Interviewer: The surface this nanobody covers on SepF, an archaeal cell division protein, spans a helical face and the neighbouring strands and loops.

The target sequence is: MQKESEKTIYLKAYPIKSYEEVKKVKDDVQAGNIVIIRFTPLVKKSLDELSKSVEELYKFVMSTGGDIARLGEDRIVITPPGIRIYREGGLKY

The starting nanobody is: EVQLVESGGGLVKPGGSLRLSCAASGFTISSYNMAWFRQAPGKEREFVSAIFRSGSTLYARSVKGRFTISRDNAKNSLYLQMNSLRAEDTAVYYCAASGSVIIGFDEDEMDYWGQGTLVTVSS

This is the structural model for those sequences.
């Protein structure tokens, strides 16, 4: 019997400064954590990189069965499977 | 000035196919993220499919494998090929567009909407 079945789920919040950092976001979510990214540094760097990053995160969520949503003006939340982001009218994905 | 006009809806038997079209004017669709939504009677509007400016596509789980989104930049038009239709696919289908880099495909975040085309799947 394993007592580690009560695994801690972390909510990790950090900025992303480049498209290359999307891999870390995916890895953190794949490990079972909720990730909130602040994309302001990426907006200042390159809107094209921001667009690629968002597109890749949407595709990632669709492949894993997780969820993704914009949180306020400058953040995006990404979740693993089994954790859904509540929306007025239910889930859309 | 911006207009999205859907067409191609109609009555079809279960298992059948339809192709929806959305003609865009007032903007260039290749510069926008484009999406299809649908609304069944008494239900909230829900996401169906999207095509990003890059050409990459996204599908709701309920339609993946049965529906195909595409666009024709020369005709400034968006399409939804719907195969293996089911009664649950009965809805008004809406074309929508977003120019925002970071907008999701939640209903609130679409900049422009078409008027809708009715699809009825009935035996």
């Amino acid at each position: 019997m394993q007592k580690e079945s009560e695994k801690t789920i972390y909510l990790k919040a950090y900025p992303i400064k480049s498209y290359e950092e999307v891999k870390k976001v995916k890895d953190d979510v794949q490990a079972g954590n909720i990730v909130i990214i602040r994309f302001t540094p990426l907006v200042k760097k390159s809107l094209d990189e921001l667009s690629k990053s968002v597109e890749e995160l949407y595709k990632f969520v669709m492949s894993t069965g997780g969820d993704i949503a914009r949180l306020g003006e400058d953040r995006i939340v990404i979740t693993p499977p089994g954790i859904r982001i509540y929306r007025e009218g239910g889930l859309k994905y | 000035e911006v207009q999205l006009v859907e067409s191609g809806g109609g009555l079809v038997k279960p298992g059948g196919s339809l192709r929806l079209s959305c003609a865009a004017s007032g903007f260039t669709i290749s510069s926008y993220n484009m999406a299809w939504f649908r609304q069944a009677p008494g239900k909230e509007r829900e996401f169906v499919s999207a095509i990003f400016r890059s050409g990459s596509t996204l599908y709701a789980r309920s339609v993946k494998g049965r529906f195909t989104i595409s666009r024709d930049n020369a005709k400034n038009s968006l399409y939804l090929q719907m195969n293996s239709l089911r009664a649950e696919d009965t809805a008004v289908y809406y074309c929508a567009a977003s120019g925002s880099v970071i907008i999701g495909f939640d209903e609130d975040e679409m900049d422009y909407w078409g008027q809708g085309t009715l699809v009825t799947v009935s035996s």

How do they meet?

Designer: The binder's CDR2 lies against target Glu55, Tyr58 and Lys59, while CDR3 reaches target Phe39, Leu50, Arg70 and Arg87. All structures and outcomes here are computed predictions, not laboratory measurements.

Interviewer: Each mutant builds on the current lead, initially the starting nanobody. What about Ile102 to Leu, Asp106 to Phe and Glu109 to Asp?

Designer: Ile102 rests against target Phe39 and Arg70, Asp106 pairs with target Arg87, and Glu109 grazes Arg70. Predicted affinity decreases. No reliable pose emerges, so the cause is uncertain, though phenylalanine cannot form a salt bridge.

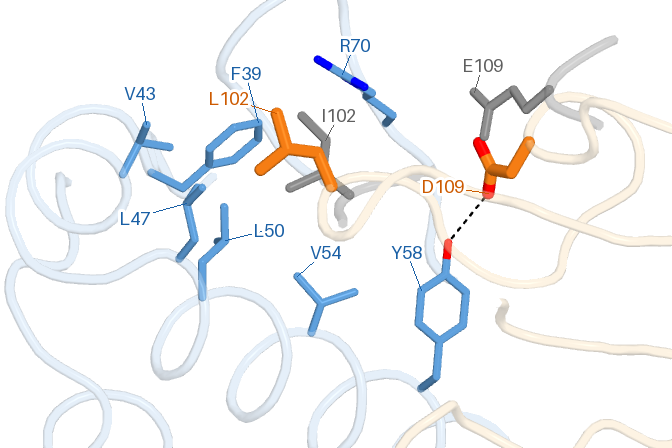
Ile102 to Leu and Glu109 to Asp near target Phe39 and Arg70, with old side chains gray, new ones orange and target residues blue. Dashes in these pictures mark polar contacts in a single prediction; the description keeps to bonds found in a majority of the models.

Interviewer: And Ser98 to Glu with Ile103 to Pro?

Designer: Neither original residue touches the target consistently. Computed binding goes up sharply, making this the current lead. The binder shifts: Glu98 forms a salt bridge with target Arg70, and Pro103's backbone hydrogen-bonds to target Tyr58. Binder Ser100 and the Ile102 backbone also gain hydrogen bonds to Arg70. Charge pairing and a stiffer loop may both contribute.

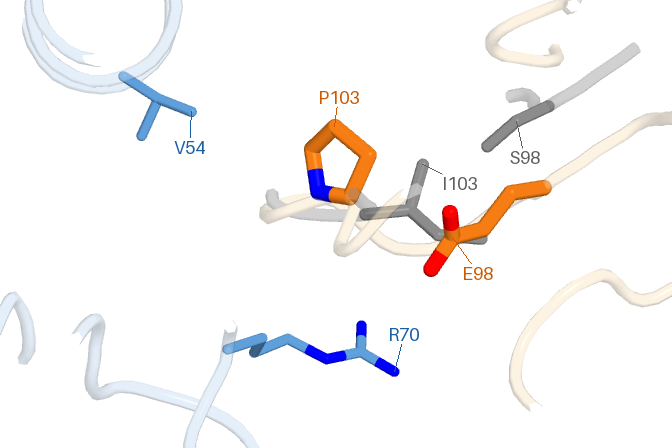
Ile103 to Pro and Ser98 to Glu, with target Val54 and Arg70.

Interviewer: How about Ser100 to Gln, Ile102 to Tyr and Phe105 to Asn?

Designer: Ser100 bonds to target Arg70, Phe105 leans on target Tyr58, and Ile102 now nestles among target Phe39, Leu50, Val54 and Ile76. This mutant is predicted to bind far worse. It has no dependable pose; tyrosine may crowd that hydrophobic patch, but any of the edits could be responsible.

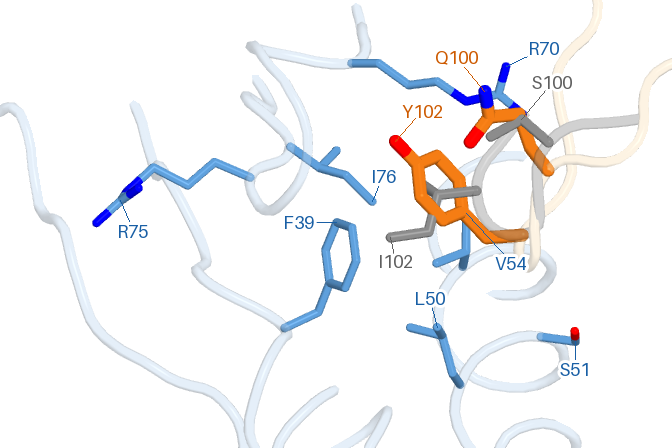
Ile102 to Tyr and Ser100 to Gln, with target Phe39, Val54 and Arg70.

Interviewer: What of Phe52 to Tyr, Ile102 to Met and Phe105 to Ile?

Designer: Both phenylalanines touch target Tyr58, Phe52 also meets target Glu55, and Ile102 fills the hydrophobic patch. The modelled interface deteriorates greatly. Ile105 still reaches Tyr58, but Tyr52 does not, and Met102 loses target Leu50 and Asp74. Looser packing is a plausible cause.

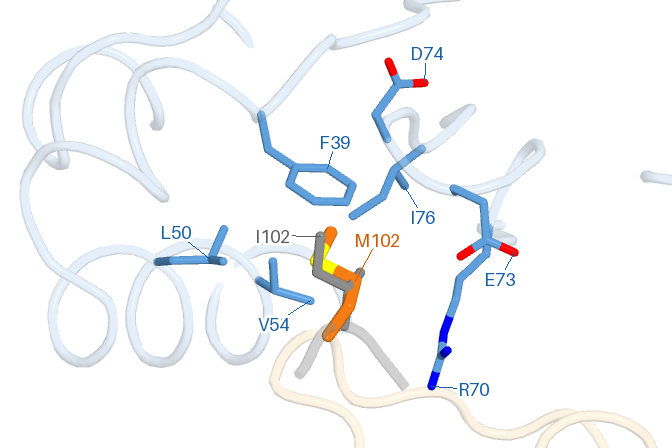
Ile102 to Met among target Phe39, Leu50, Val54 and Ile76.

Interviewer: What does Pro103 to Glu do?

Designer: Proline's backbone bonds to target Tyr58. Predicted affinity decreases steeply. Glu103 pairs with target Arg70, while binder Glu98 and Ser100 lose their bonds to it. The new acid may compete with them in a more flexible loop.

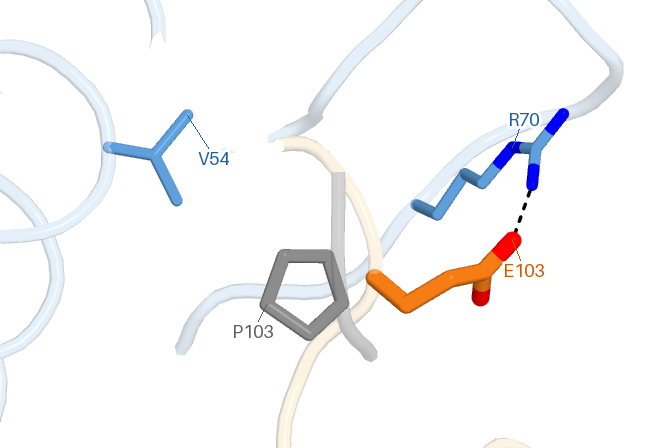
Pro103 to Glu, with target Val54 and Arg70.

Interviewer: And next door, Gly104 to Met?

Designer: Glycine also bonds to target Tyr58 through its backbone. The predicted effect is negative. Methionine keeps that bond and touches target Ala69 and Arg70, but binder Glu98 loses its salt bridge, perhaps because the added bulk disturbs the arginine.

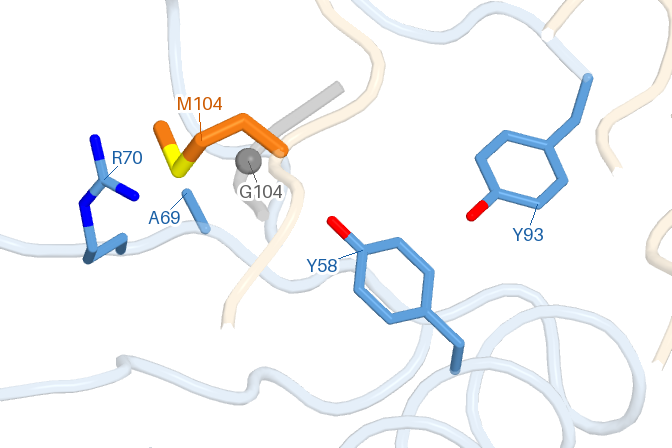
Gly104 to Met, with target Tyr58, Ala69 and Arg70.

Interviewer: What about Val101 to Arg?

Designer: Valine sits against target Leu50. Computed binding is essentially unchanged, and the current lead stays. Arginine reaches target Leu47 instead, while binder Ile102 and Glu109 lose contacts with target Arg70. The position seems tolerant.

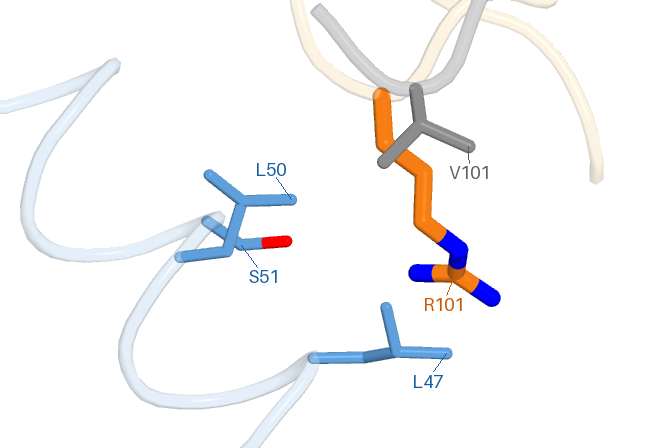
Val101 to Arg, with target Leu47 and Leu50.

Interviewer: How does Pro103 to Val fare?

Designer: Proline provides its backbone bond to target Tyr58. Computed binding goes down a long way. The binder shifts, and valine touches target Val54 and Tyr58, but that bond and binder Glu98's salt bridge disappear. Hydrophobic contact apparently cannot replace the shape proline imposes.

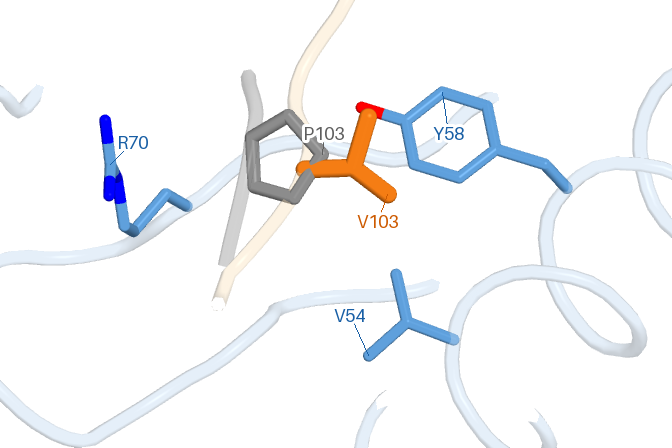
Pro103 to Val, with target Val54, Tyr58 and Arg70.

Interviewer: Suppose Ser54 to Arg accompanies Pro103 to Val?

Designer: Binder Ser54 hydrogen-bonds to target Glu55, and Pro103 to target Tyr58. The predicted effect is strongly negative. Arg54 pairs with target Asp48 and Val103 keeps the backbone bond, yet binder Glu98 and Ser100 release target Arg70. Losing proline could suffice to explain this, so arginine's own effect is unclear.

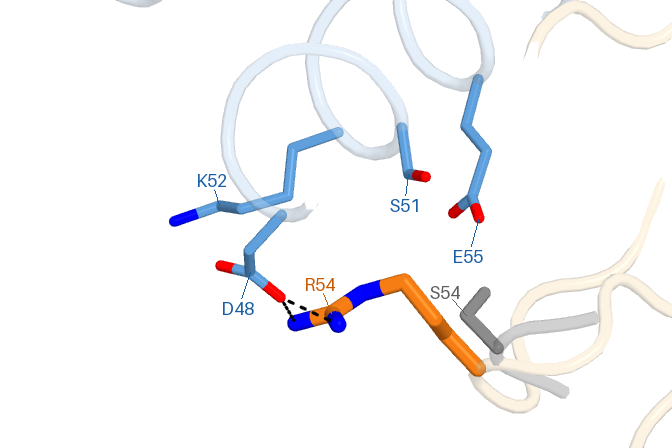
Ser54 to Arg, with target Asp48 and Glu55.

Interviewer: And Asn33 to His, in CDR1?

Designer: Asparagine has no stable contact with the target. Predicted affinity increases, and His33 joins the current lead. Histidine has none either, so the contacts do not explain the gain.

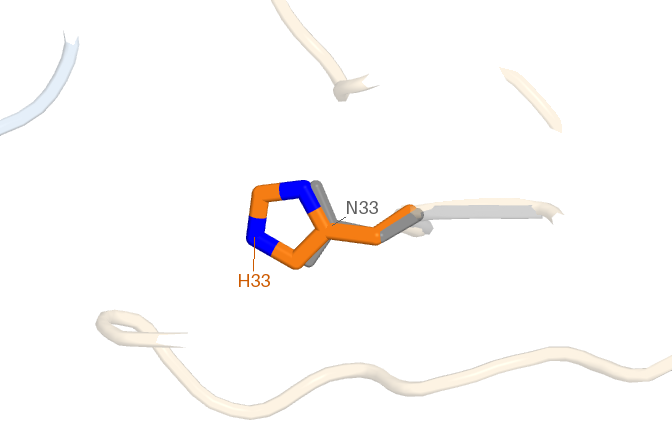
Asn33 to His, with no target residue close enough to draw.

Interviewer: What happens with Phe52 to Ser, Asp106 to Glu and Glu107 to Leu?

Designer: Phe52 lies against target Glu55 and Tyr58, Asp106 pairs with target Arg87, and Glu107 has no regular partner. The modelled interface deteriorates markedly. Ser52 hydrogen-bonds to Glu55 but misses Tyr58, Glu106 pairs with target Arg87 and Lys92, and Leu107 stays unengaged. The extra polar contacts may not repay the lost aromatic packing.

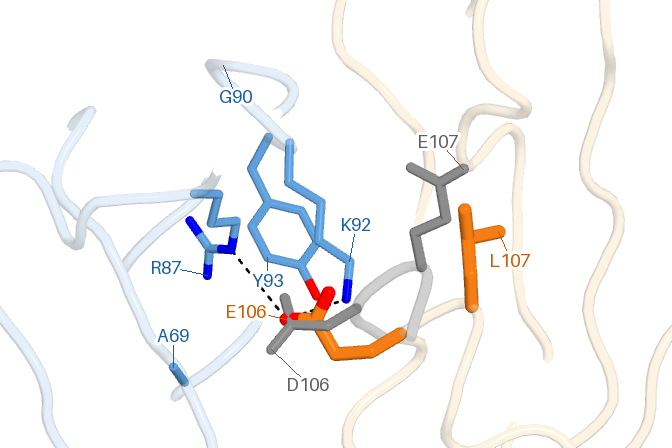
Asp106 to Glu and Glu107 to Leu, with target Arg87 and Lys92.

Interviewer: What does Pro103 to Val do with His33 present?

Designer: Proline still bonds to target Tyr58. The mutant is again predicted to bind much worse. Valine touches Tyr58 without that bond, and binder Ser100 loses target Arg70, which again suggests altered loop geometry.

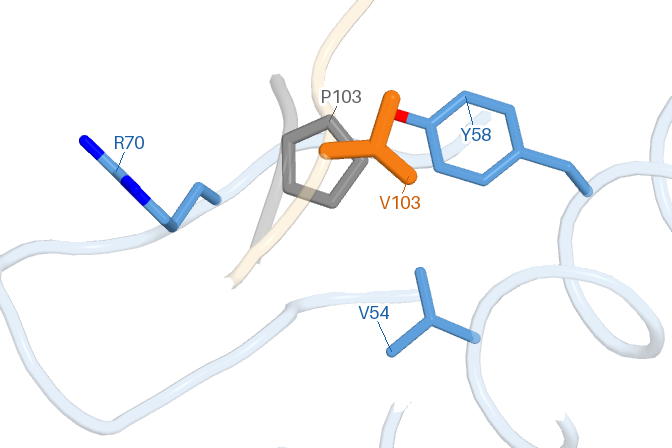
Pro103 to Val beside target Val54, Tyr58 and Arg70.

Interviewer: And Pro103 to Ala with Asp108 to Ser?

Designer: Pro103 holds target Tyr58, while Asp108 makes no lasting contact. Predicted affinity decreases greatly. Alanine retains the backbone bond, Ser108 finds no partner, and binder Ile102 loses target Asp74. These small changes explain little, though proline's rigidity may be what is missing.

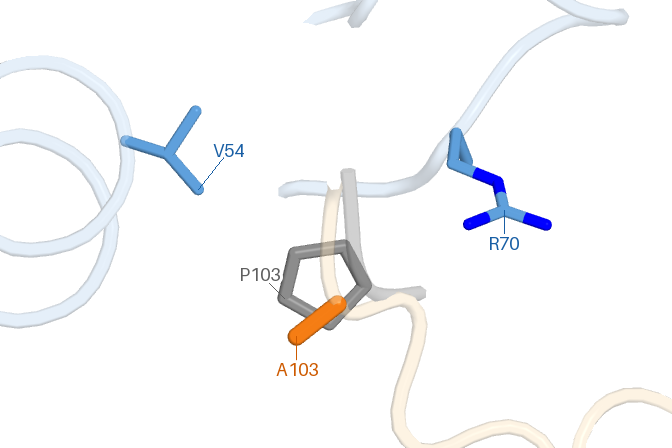
Pro103 to Ala, with target Val54 and Arg70.

Interviewer: How about Phe52 to Trp?

Designer: Phenylalanine contacts target Glu55 and Tyr58. Computed binding goes down sharply. Tryptophan touches both, but binder Gly104 loses its bond to Tyr58, and binder Arg61 leaves target Gly65. The larger ring probably displaces neighbouring parts of the interface.

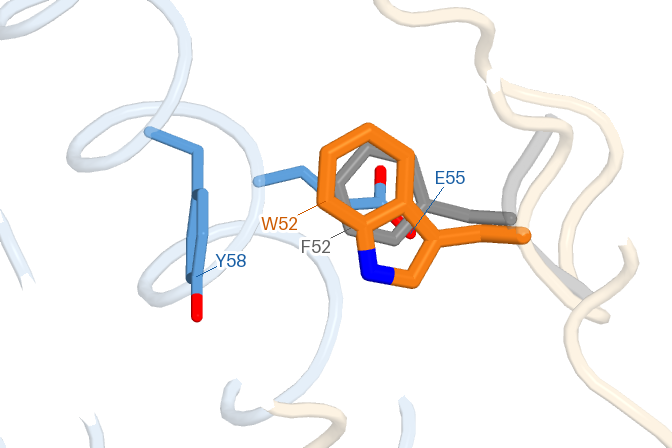
Phe52 to Trp, with target Glu55 and Tyr58.

Interviewer: What of Glu98 to Ile, Ser100 to Asn and Pro103 to Val?

Designer: The first two hold target Arg70, and proline holds target Tyr58. The modelled interface deteriorates severely. In a shifted pose, Ile98 and Asn100 lack steady partners, Val103 meets target Arg70 and Ile76, and binder Ile102 leaves target Phe39 and Leu50. The loop appears to lose its seating.

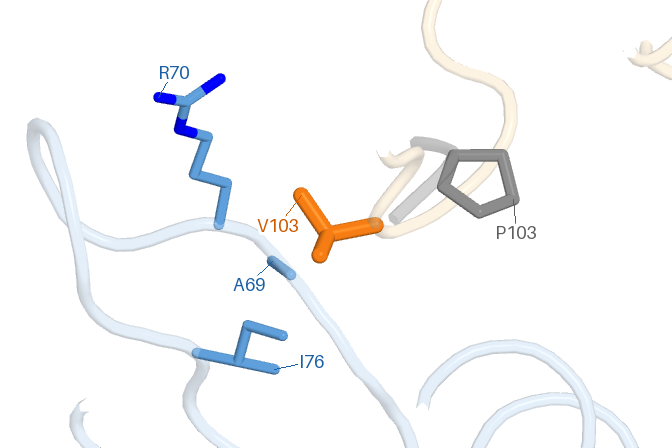
Pro103 to Val near target Ala69, Arg70 and Ile76, with the old binder laid onto the new pose.

Interviewer: And Glu107 to Val, Asp108 to His and Glu109 to Asp?

Designer: Only Glu109 has a steady partner, forming a salt bridge with target Arg70. The modelled interface improves, and this becomes the current lead. Asp109 keeps the bridge, His108 brushes target Glu88, and Val107 has no consistent contact. Less negative charge near Glu88 might help, but no single edit can be credited.

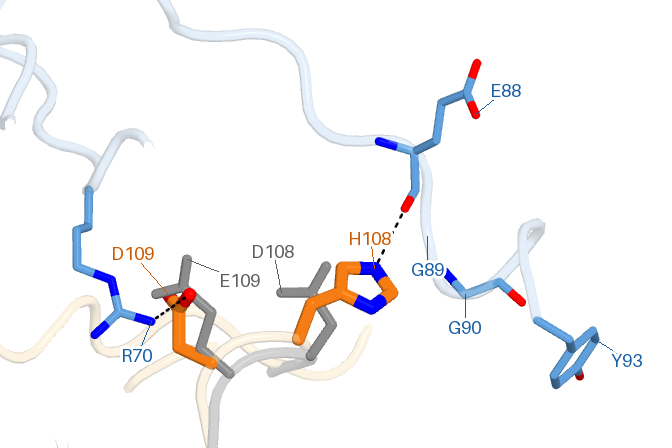
Glu109 to Asp and Asp108 to His, with target Arg70 and Glu88.

Interviewer: Which design ranks highest overall?

Designer: That one, which is predicted to bind far better than the start. It carries His33, Glu98, Pro103, Val107, His108 and Asp109.

Its sequence is: EVQLVESGGGLVKPGGSLRLSCAASGFTISSYHMAWFRQAPGKEREFVSAIFRSGSTLYARSVKGRFTISRDNAKNSLYLQMNSLRAEDTAVYYCAAEGSVIPGFDVHDMDYWGQGTLVTVSS

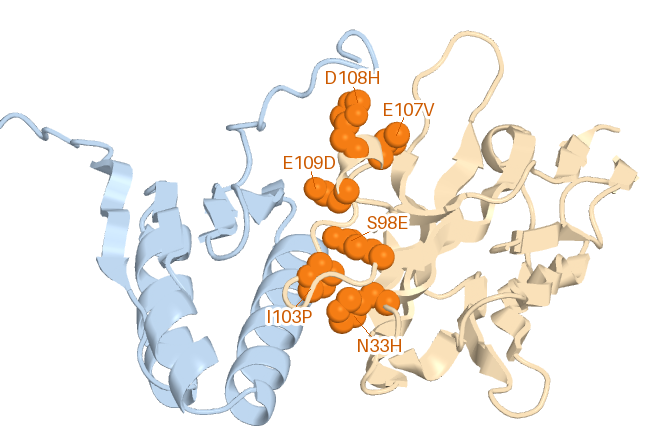
The final complex, with the target pale blue, the binder pale orange and side chains that differ from the start as orange spheres.

Interviewer: So what does this target want from a binder?

Designer: The predictions favor a CDR3 that seats Ile102 among target Phe39, Leu50, Val54 and Ile76, followed by rigid Pro103 and small Gly104, whose backbones bond to target Tyr58. They favor polar partners for the target's arginines: Glu98, Ser100 and Asp109 for Arg70, and Asp106 for Arg87. Binder Phe52 and Phe105 supply aromatic packing against Tyr58, while binder Ser54 and Ser56 hydrogen-bond to target Glu55 and Lys59. His33 and a less acidic stretch at binder positions 107 to 109 are also favored, for less clear reasons.

They disfavor replacing Pro103 or adding bulk at binder positions 52 and 104. Every mutant replacing Ile102 also ranks lower, though always alongside other edits. In these models, a new salt bridge does not make up for disturbing the contacts around target Tyr58 and Arg70.